Target, a Caldivirga tRNA intron endonuclease catalytic domain-containing protein: MRSMKILRVKDAGGFYAVEDEASRLLLSDKRFINPDEIDPIELAYLIYMGDFKVYINGKPVSIIDVLRSGDLEKFMVYLDLRNRGLYVKSVRDGKIDMLVWDKKKNALSSNPQYVVKILDEGRGIRTTELLELTDYAEKNRMKLVLALLSSEGTLTYYRAFTIEPGQRDAGWLRVRGGGESKGS

Starting design, a 72-residue minibinder: RIGLIITIINPDNFPEPDEDSEFEFDVDELLADEDDDGERTLTVTVEDPDGNVTTHTARLVNGVIIPERTRQ

This is the structural model for those sequences.
């Protein structure tokens, strides 16, 4: 049984911040979490890893105490990406859900390579929103990833992007059409 | 003509797409569909090296794209 490290944070109005220098040093290593702006998902991740006993404003907390309403799907995607060795920043701007760094490139670059949008099973995404996200990703030199978490817990990832006819001719994409059916 | 491509990511090679497993939409047709009560369905099948087949669909309904994975 390994000993747990004590992480003390304070509630800073929608995010958490380390309370003391000892806690700051615990997060200064390779966890890729900003000690002055810890998202609830990121704090839950630290508890989930089993390395930390977390105190908020002096009181011990568990994962269920930390996650906000609606955060469960986001937390599951966050965990999956972390388990793949990626670095992930949770985002709460209402447009995107996460920024992701490839661990190999993260050692050499601060720029994220991927932006993630989480879809609920059966609800999908409006076409105009998806096109705006592809444009956003392109303008920021990122790749757009859609994450779909099924009700059975299966997580599927999609890449989404736009292509012009010239790009198609350059062999970037081979079209493999599925069947189209439409009721008249 | 601008196309919107949605392709399945191979979990063993995340986050790179599987080039044989994709849906393509014409952007002009996609935007015109927002007022259409009909449903369009595109289907892609993926076979892994062991011969297992997974089916993915993307439905377009009233300006909403709904991707889903059908288990085999």

The site centred on the target strand from Tyr157 to Ile163, which paired with the binder's first strand. Beside it, target Thr127, Leu130 and Leu131 offered a helical surface, while target Gly124 to Thr127 met the binder's last strand. All structures here were computed, and every gain, loss or tie is an estimate rather than a measurement.

## Candidate 1

The binder swaps were Glu19Ser and Arg71Tyr. Glu19 had no stable contact, and Arg71 grazed target Glu152. The modelled interface was essentially unchanged. Ser19 stayed free and Tyr71 only brushed target Thr154, suggesting both positions were peripheral. The starting design remained the current lead.

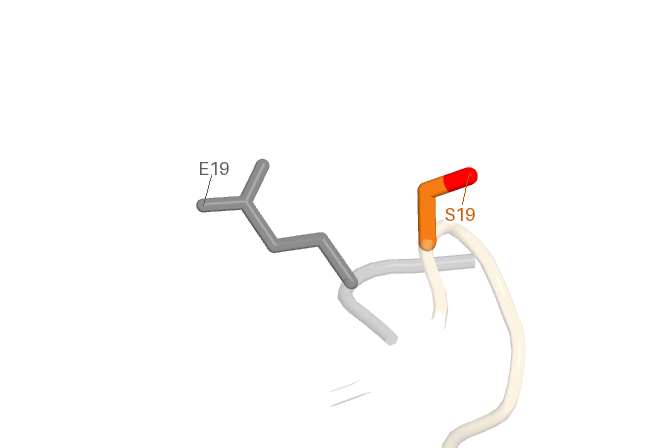
Glu19Ser, with the old side chain gray and the new one orange; target residues, blue in these close-ups, are too distant to appear. Throughout, dashed lines are the polar contacts of just the one model drawn; some don't hold up in repeat predictions, and the text doesn't count them.

## Candidate 2

Ile9Val and Phe14Tyr altered loop residues that lay against target Val145 and Tyr157 to Arg159 (Ile9), and Leu81, Arg84, Leu86 and Tyr157 (Phe14). The modelled interface deteriorated. Val9 kept its backbone hydrogen bond but lost target Val145, and Tyr14 made no lasting contact. A shorter side chain or an added hydroxyl may have suited this largely nonpolar patch poorly.

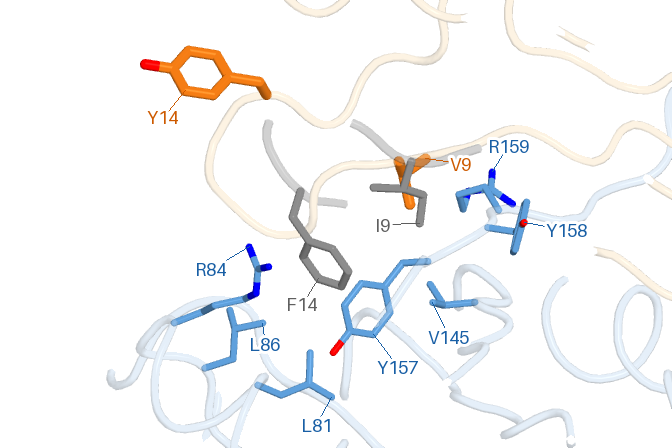
Ile9Val and Phe14Tyr with target Leu81, Arg84, Leu86, Val145 and Tyr157 to Arg159.

## Candidate 3

Arg1Gln replaced a residue skimming target Ile163 to Pro165, and Leu4Ala one resting on target Leu130 and Leu131. The modelled interface deteriorated sharply, and no reliable pose emerged. Removing leucine's hydrophobic bulk was the likelier cause, although neither swap was tested alone.

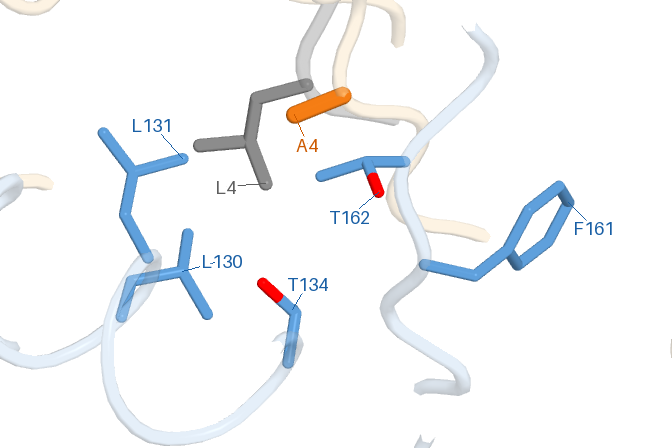
Leu4Ala with target Leu130, Leu131, Thr134, Phe161 and Thr162.

## Candidate 4

Arg1Ser changed the same terminal residue, while Pro67Leu replaced a last-strand proline touching target Leu119 and Tyr158. The modelled interface improved greatly, and this became the current lead. Ser1 made only glancing contacts, Leu67 lay against target Tyr158, and binder His56 now packed against and hydrogen-bonded to that tyrosine. Leucine may have allowed a more regular strand and a better fit there, but Ser1 could also have contributed.

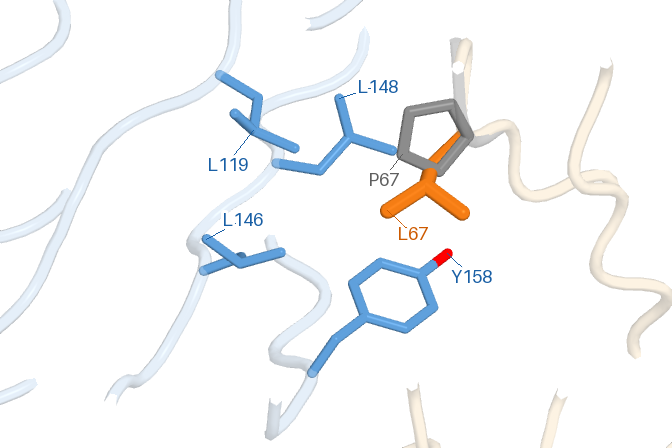
Pro67Leu with target Leu119, Leu146, Leu148 and Tyr158.

## Candidate 5

Next came Ile5Lys and Arg69Ser. Ile5 had contacted target Phe161 and Ile163, and Arg69 target Thr154 and Thr156. The modelled interface held level, so the current lead stood. Lys5 preserved the packing and the backbone bond to Phe161, despite approaching positively charged target Arg176. Ser69 hydrogen-bonded to Thr156, while binder His56 lost target Tyr158. Lysine's long aliphatic stem probably stood in for isoleucine.

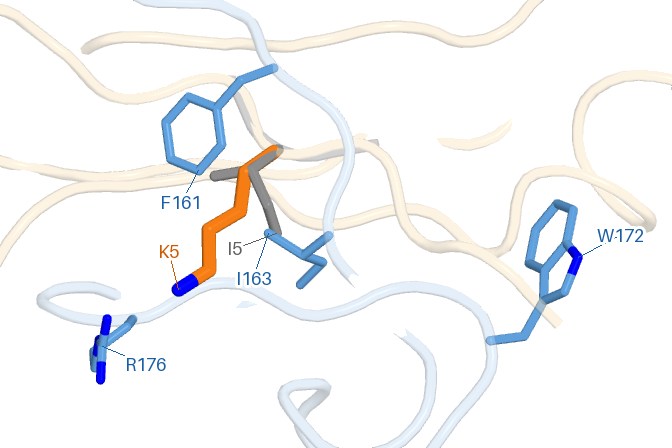
Ile5Lys with target Phe161, Ile163, Trp172 and Arg176.

## Candidate 6

Leu4Trp enlarged a residue touching target Leu131, and Glu22Pro replaced one grazing target Val175. A large deterioration of the modelled interface followed. Trp4 reached target Thr127, Leu130, Leu131 and Thr162, and Pro22 met target Arg176. Despite these broader contacts, the indole may have crowded the site, or proline may have disturbed the binder's second strand.

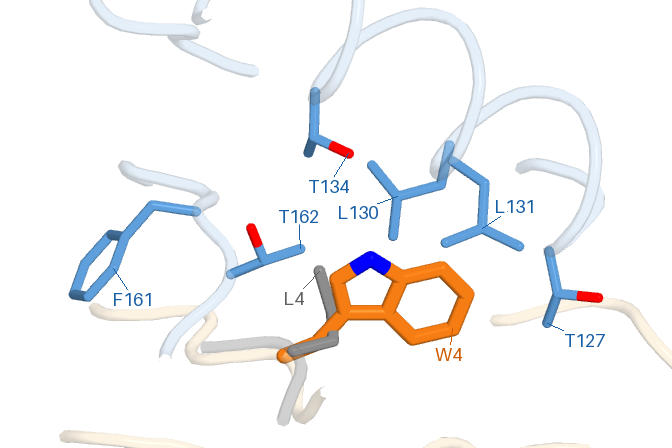
Leu4Trp with target Thr127, Leu130, Leu131, Thr134, Phe161 and Thr162.

## Candidate 7

Ile6Leu and Leu30Asn changed a strand residue on target Tyr158 and a helix residue on target Thr127. The modelled interface deteriorated. Leu6 touched target Ala160 instead, Asn30 had no stable partner, and binder Leu4 and Leu31 both left target Leu131. Altered branching and a polar amide may have unsettled this hydrophobic cluster.

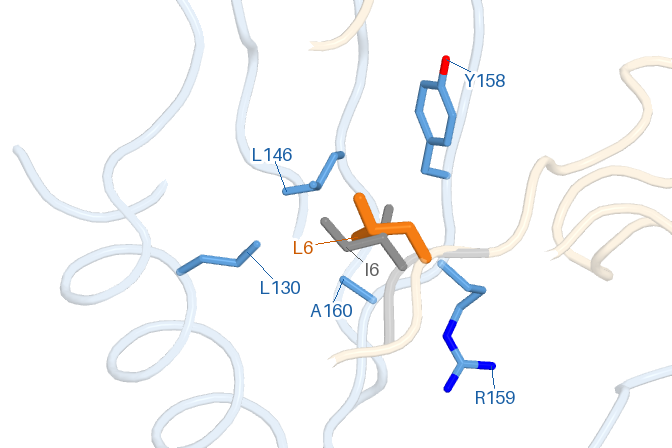
Ile6Leu with target Leu130, Leu146 and Tyr158 to Ala160.

## Candidate 8

This candidate combined Thr7Ile, Ile9Val and Leu42Phe. Thr7 and Ile9 had formed backbone bonds with target Arg159 and Tyr157, and Leu42 had touched target Val175 and Gly177. The modelled interface deteriorated severely, leaving no dependable pose. Val9 had been compatible with a pose in candidate 2, so the other swaps probably contributed.

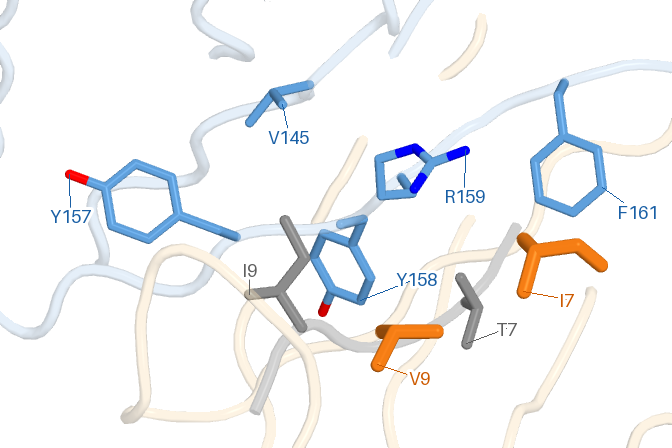
Ile9Val and Thr7Ile, laid onto the earlier pose, with target Val145, Tyr157 to Arg159 and Phe161.

## Candidate 9

The swaps were Leu4Pro, Glu24Leu and Glu47Asp. Leu4 had rested on target Leu131, Glu24 had formed a salt bridge with target Arg168, and Glu47 had been free. The modelled interface deteriorated markedly. In a shifted pose, Pro4 touched target Leu130, Leu131 and Thr134, Leu24 met target Tyr158, and binder Gly3 lost its backbone bond to target Ile163. Proline may have distorted the first strand, with the lost salt bridge another possible cost.

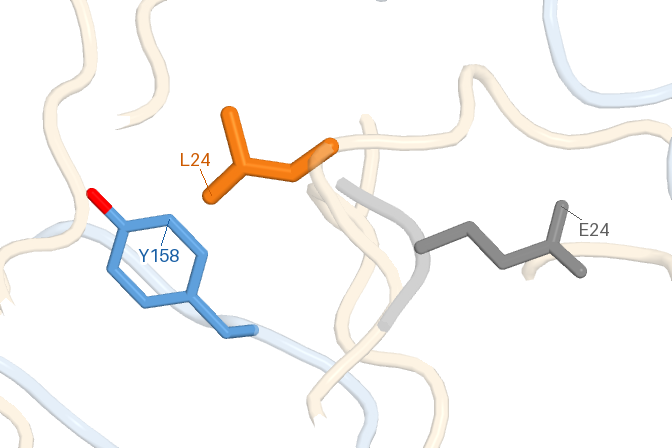
Glu24Leu near target Tyr158, with the old binder laid onto the new pose.

## Candidate 10

Gly3Ala altered a residue backbone-bonded to target Ile163, and Pro17Ala one barely reaching target Arg159. Little changed in the modelled interface, and neither swap was retained. Ala3 kept the bond, which needs no particular side chain, while Ala17 lost an apparently dispensable contact.

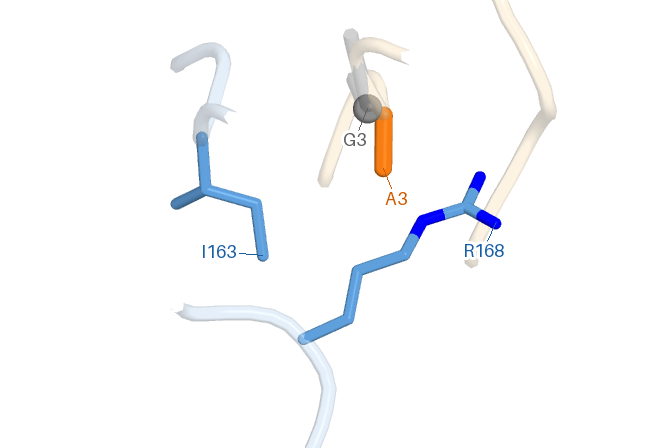
Gly3Ala with target Ile163 and Arg168.

## Candidate 11

Leu4Tyr, Glu22Phe and Leu30Phe placed aromatics where the binder had met target Leu131, Val175 (faintly) and Thr127, respectively. The modelled interface deteriorated substantially. Tyr4 hydrogen-bonded to the backbone of target Thr127 and Leu131, Phe22 met target Leu173 and Arg174, and Phe30 stayed on Thr127, but binder Leu31 lost target Leu131. Smaller, larger and cyclic replacements of Leu4 had all accompanied large losses, suggesting a close shape requirement, though none was isolated.

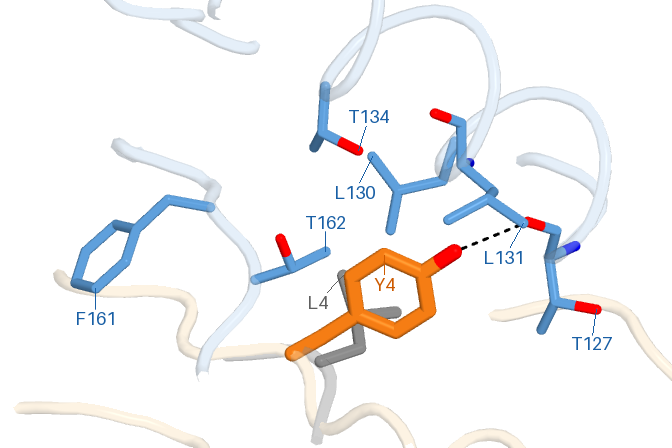
Leu4Tyr with target Thr127, Leu130, Leu131, Thr134, Phe161 and Thr162.

## Candidate 12

Ser1Arg restored the original terminus where serine had brushed target Pro165 and Arg168, and Ile5Pro replaced the backbone partner of target Phe161. The modelled interface deteriorated drastically, with no credible pose. The starting design had accommodated Arg1, so suspicion fell on proline, which, unlike isoleucine or lysine, lacks the amide hydrogen used in strand pairing.

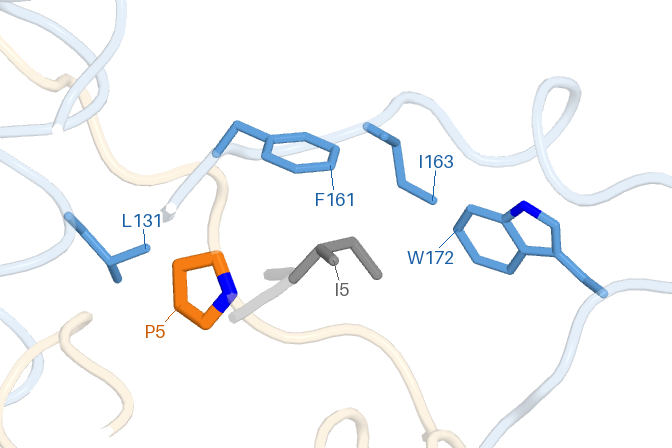
Ile5Pro, laid onto the earlier pose, with target Leu131, Phe161, Ile163 and Trp172.

## Candidate 13

Thr7Leu, Pro11Tyr and Pro15Trp changed residues that had contacted target Arg159, Arg84 and Tyr114, respectively. There was a large deterioration in the modelled interface. The pose moved: Leu7 lay on target Ala160 without its former backbone bond, Tyr11 grazed Arg84, and Trp15 spread over target Leu86, Val100, Asp102 and Tyr114. Binder Leu4 replaced Gly3 as the partner of target Ile163, suggesting that the added bulk had pushed the strand out of register.

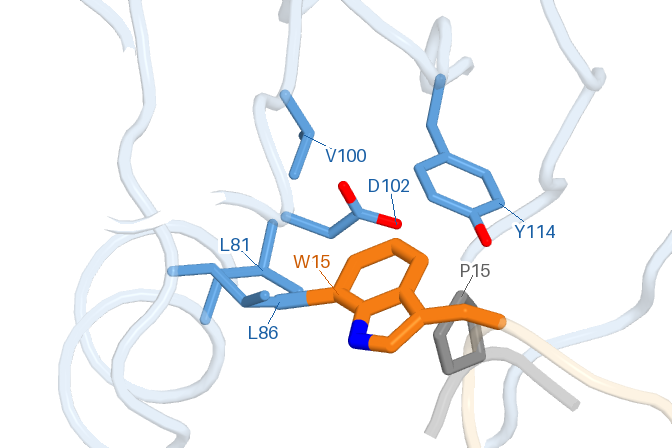
Pro15Trp with target Leu81, Leu86, Val100, Asp102 and Tyr114.

## Candidate 14

Ile2Arg, Ile8Pro and Pro17Thr came together. Ile2 had touched target Thr162, Ile8 target Tyr158, and Pro17, faintly, target Arg159. The modelled interface improved, making this the current lead. Arg2 kept Thr162 and added a salt bridge to target Asp135, Pro8 stayed on Tyr158, and Thr17 settled against Arg159. Any of them could have helped. Proline was probably tolerated because position 8 made no backbone bond to the target.

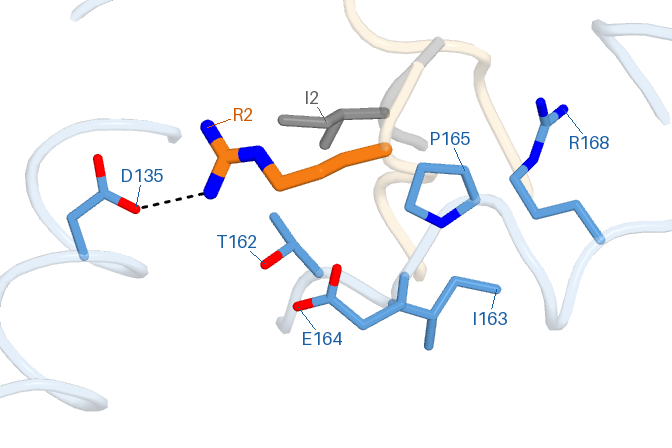
Ile2Arg with target Asp135, Thr162 to Pro165 and Arg168.

## Candidate 15

Glu29Asp changed a helix residue without target contacts, and Glu68Lys reversed a negative charge near target Glu121. The modelled interface stayed about the same, as did the choice of current lead. Asp29 remained free, and Lys68 only skimmed target Glu121, Leu148 and Tyr158. The removed repulsion had presumably been weak.

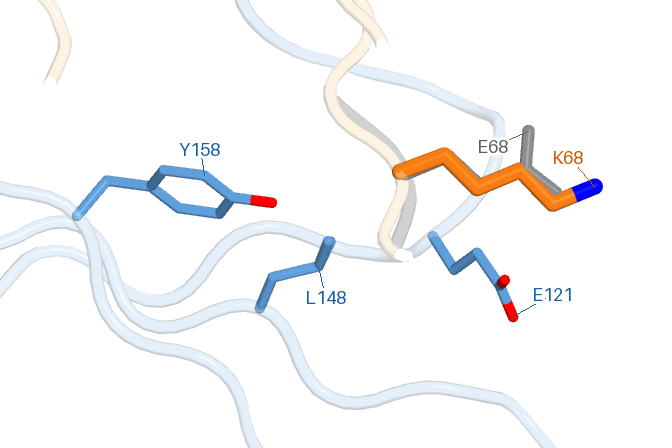
Glu68Lys with target Glu121, Leu148 and Tyr158.

## Candidate 16

The swaps were Arg2Ile, Phe25Leu and Gly38Asp. Arg2 had bridged to target Asp135, Phe25 had lacked a stable partner, and Gly38 had grazed target Gly183. The modelled interface showed no clear change, and the swaps were dropped. Ile2 touched target Thr162 and Pro165, Leu25 reached target Leu173, and Asp38 was free. Either the salt bridge mattered little or the new packing offset its loss.

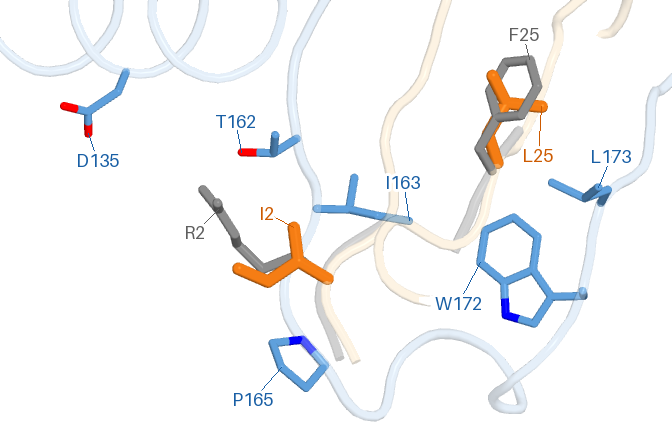
Arg2Ile and Phe25Leu with target Asp135, Thr162, Ile163, Pro165, Trp172 and Leu173.

## Candidate 17

Gly3His, Asp20Glu and Glu29Phe replaced the backbone partner of target Ile163, a residue brushing target Arg176, and a free helix residue. The modelled interface was comparable to that of the current lead, which was kept. His3 retained the backbone bond, Glu20 grazed target Arg174 and Val175, and Phe29 stayed free. Position 3 again appeared to contribute mainly through its backbone.

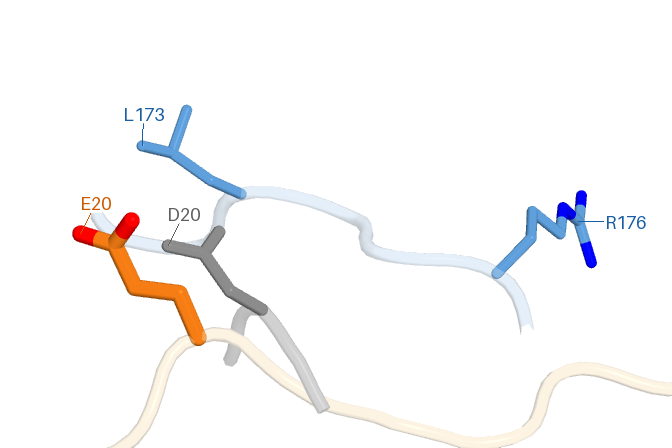
Asp20Glu with target Leu173 and Arg176.

## Candidate 18

Val64Ile enlarged a residue lying along target Gly124 to Arg126, and Glu68Lys again reversed the charge near target Glu121. The modelled interface neither improved nor deteriorated appreciably. Ile64 kept the same partners, and Lys68 lay against Glu121 without a salt bridge, so both swaps probably added little.

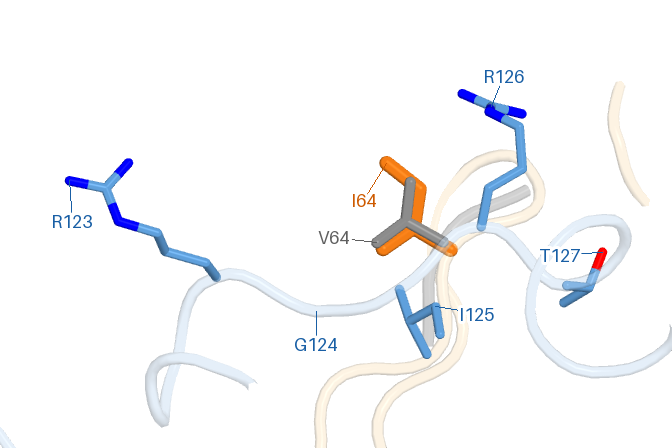
Val64Ile with target Arg123 to Thr127.

## Final design and site preferences

Candidate 14 was the best overall, with a confidently modelled interface much improved over the start. It carried Arg1Ser, Ile2Arg, Ile8Pro, Pro17Thr and Pro67Leu.

Final sequence: SRGLIITPINPDNFPETDEDSEFEFDVDELLADEDDDGERTLTVTVEDPDGNVTTHTARLVNGVIILERTRQ

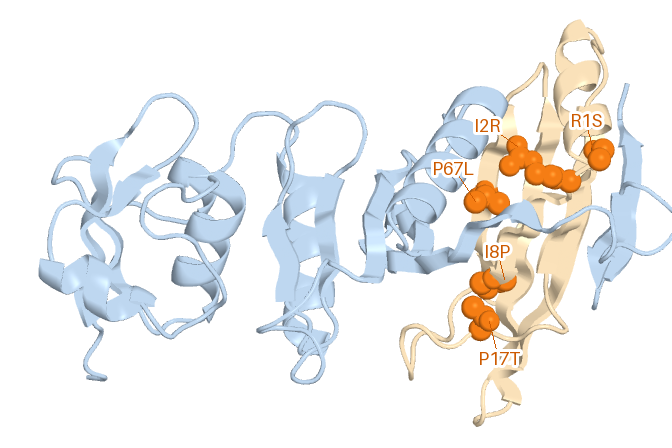
The final complex, with the target pale blue, the binder pale orange and side chains that differ from the start as orange spheres.

The predictions favored intact backbone pairing of binder positions 3, 5, 7 and 9 with target Ile163, Phe161, Arg159 and Tyr157, supported by pairing with target Ile125, Thr127 and Gly179 to Gly183. They favored medium aliphatic side chains, Leu4 and Leu30, on the target helix, with Ile6 and Leu67 against target Tyr158, and Ile9 and Phe14 on the patch around target Tyr157. Binder positions 3 and 5 accepted some variety, and charge changes at positions 2 and 68 made no clear difference in the later candidates.

Although swaps were always tested in groups, the predictions argued against shrinking or enlarging Leu4, proline at position 4 or 5, replacing Thr7 with larger hydrophobic residues, and adding polarity at position 14 or 30. Aromatic swaps that broadened contact were not enough when the surrounding packing or strand register suffered.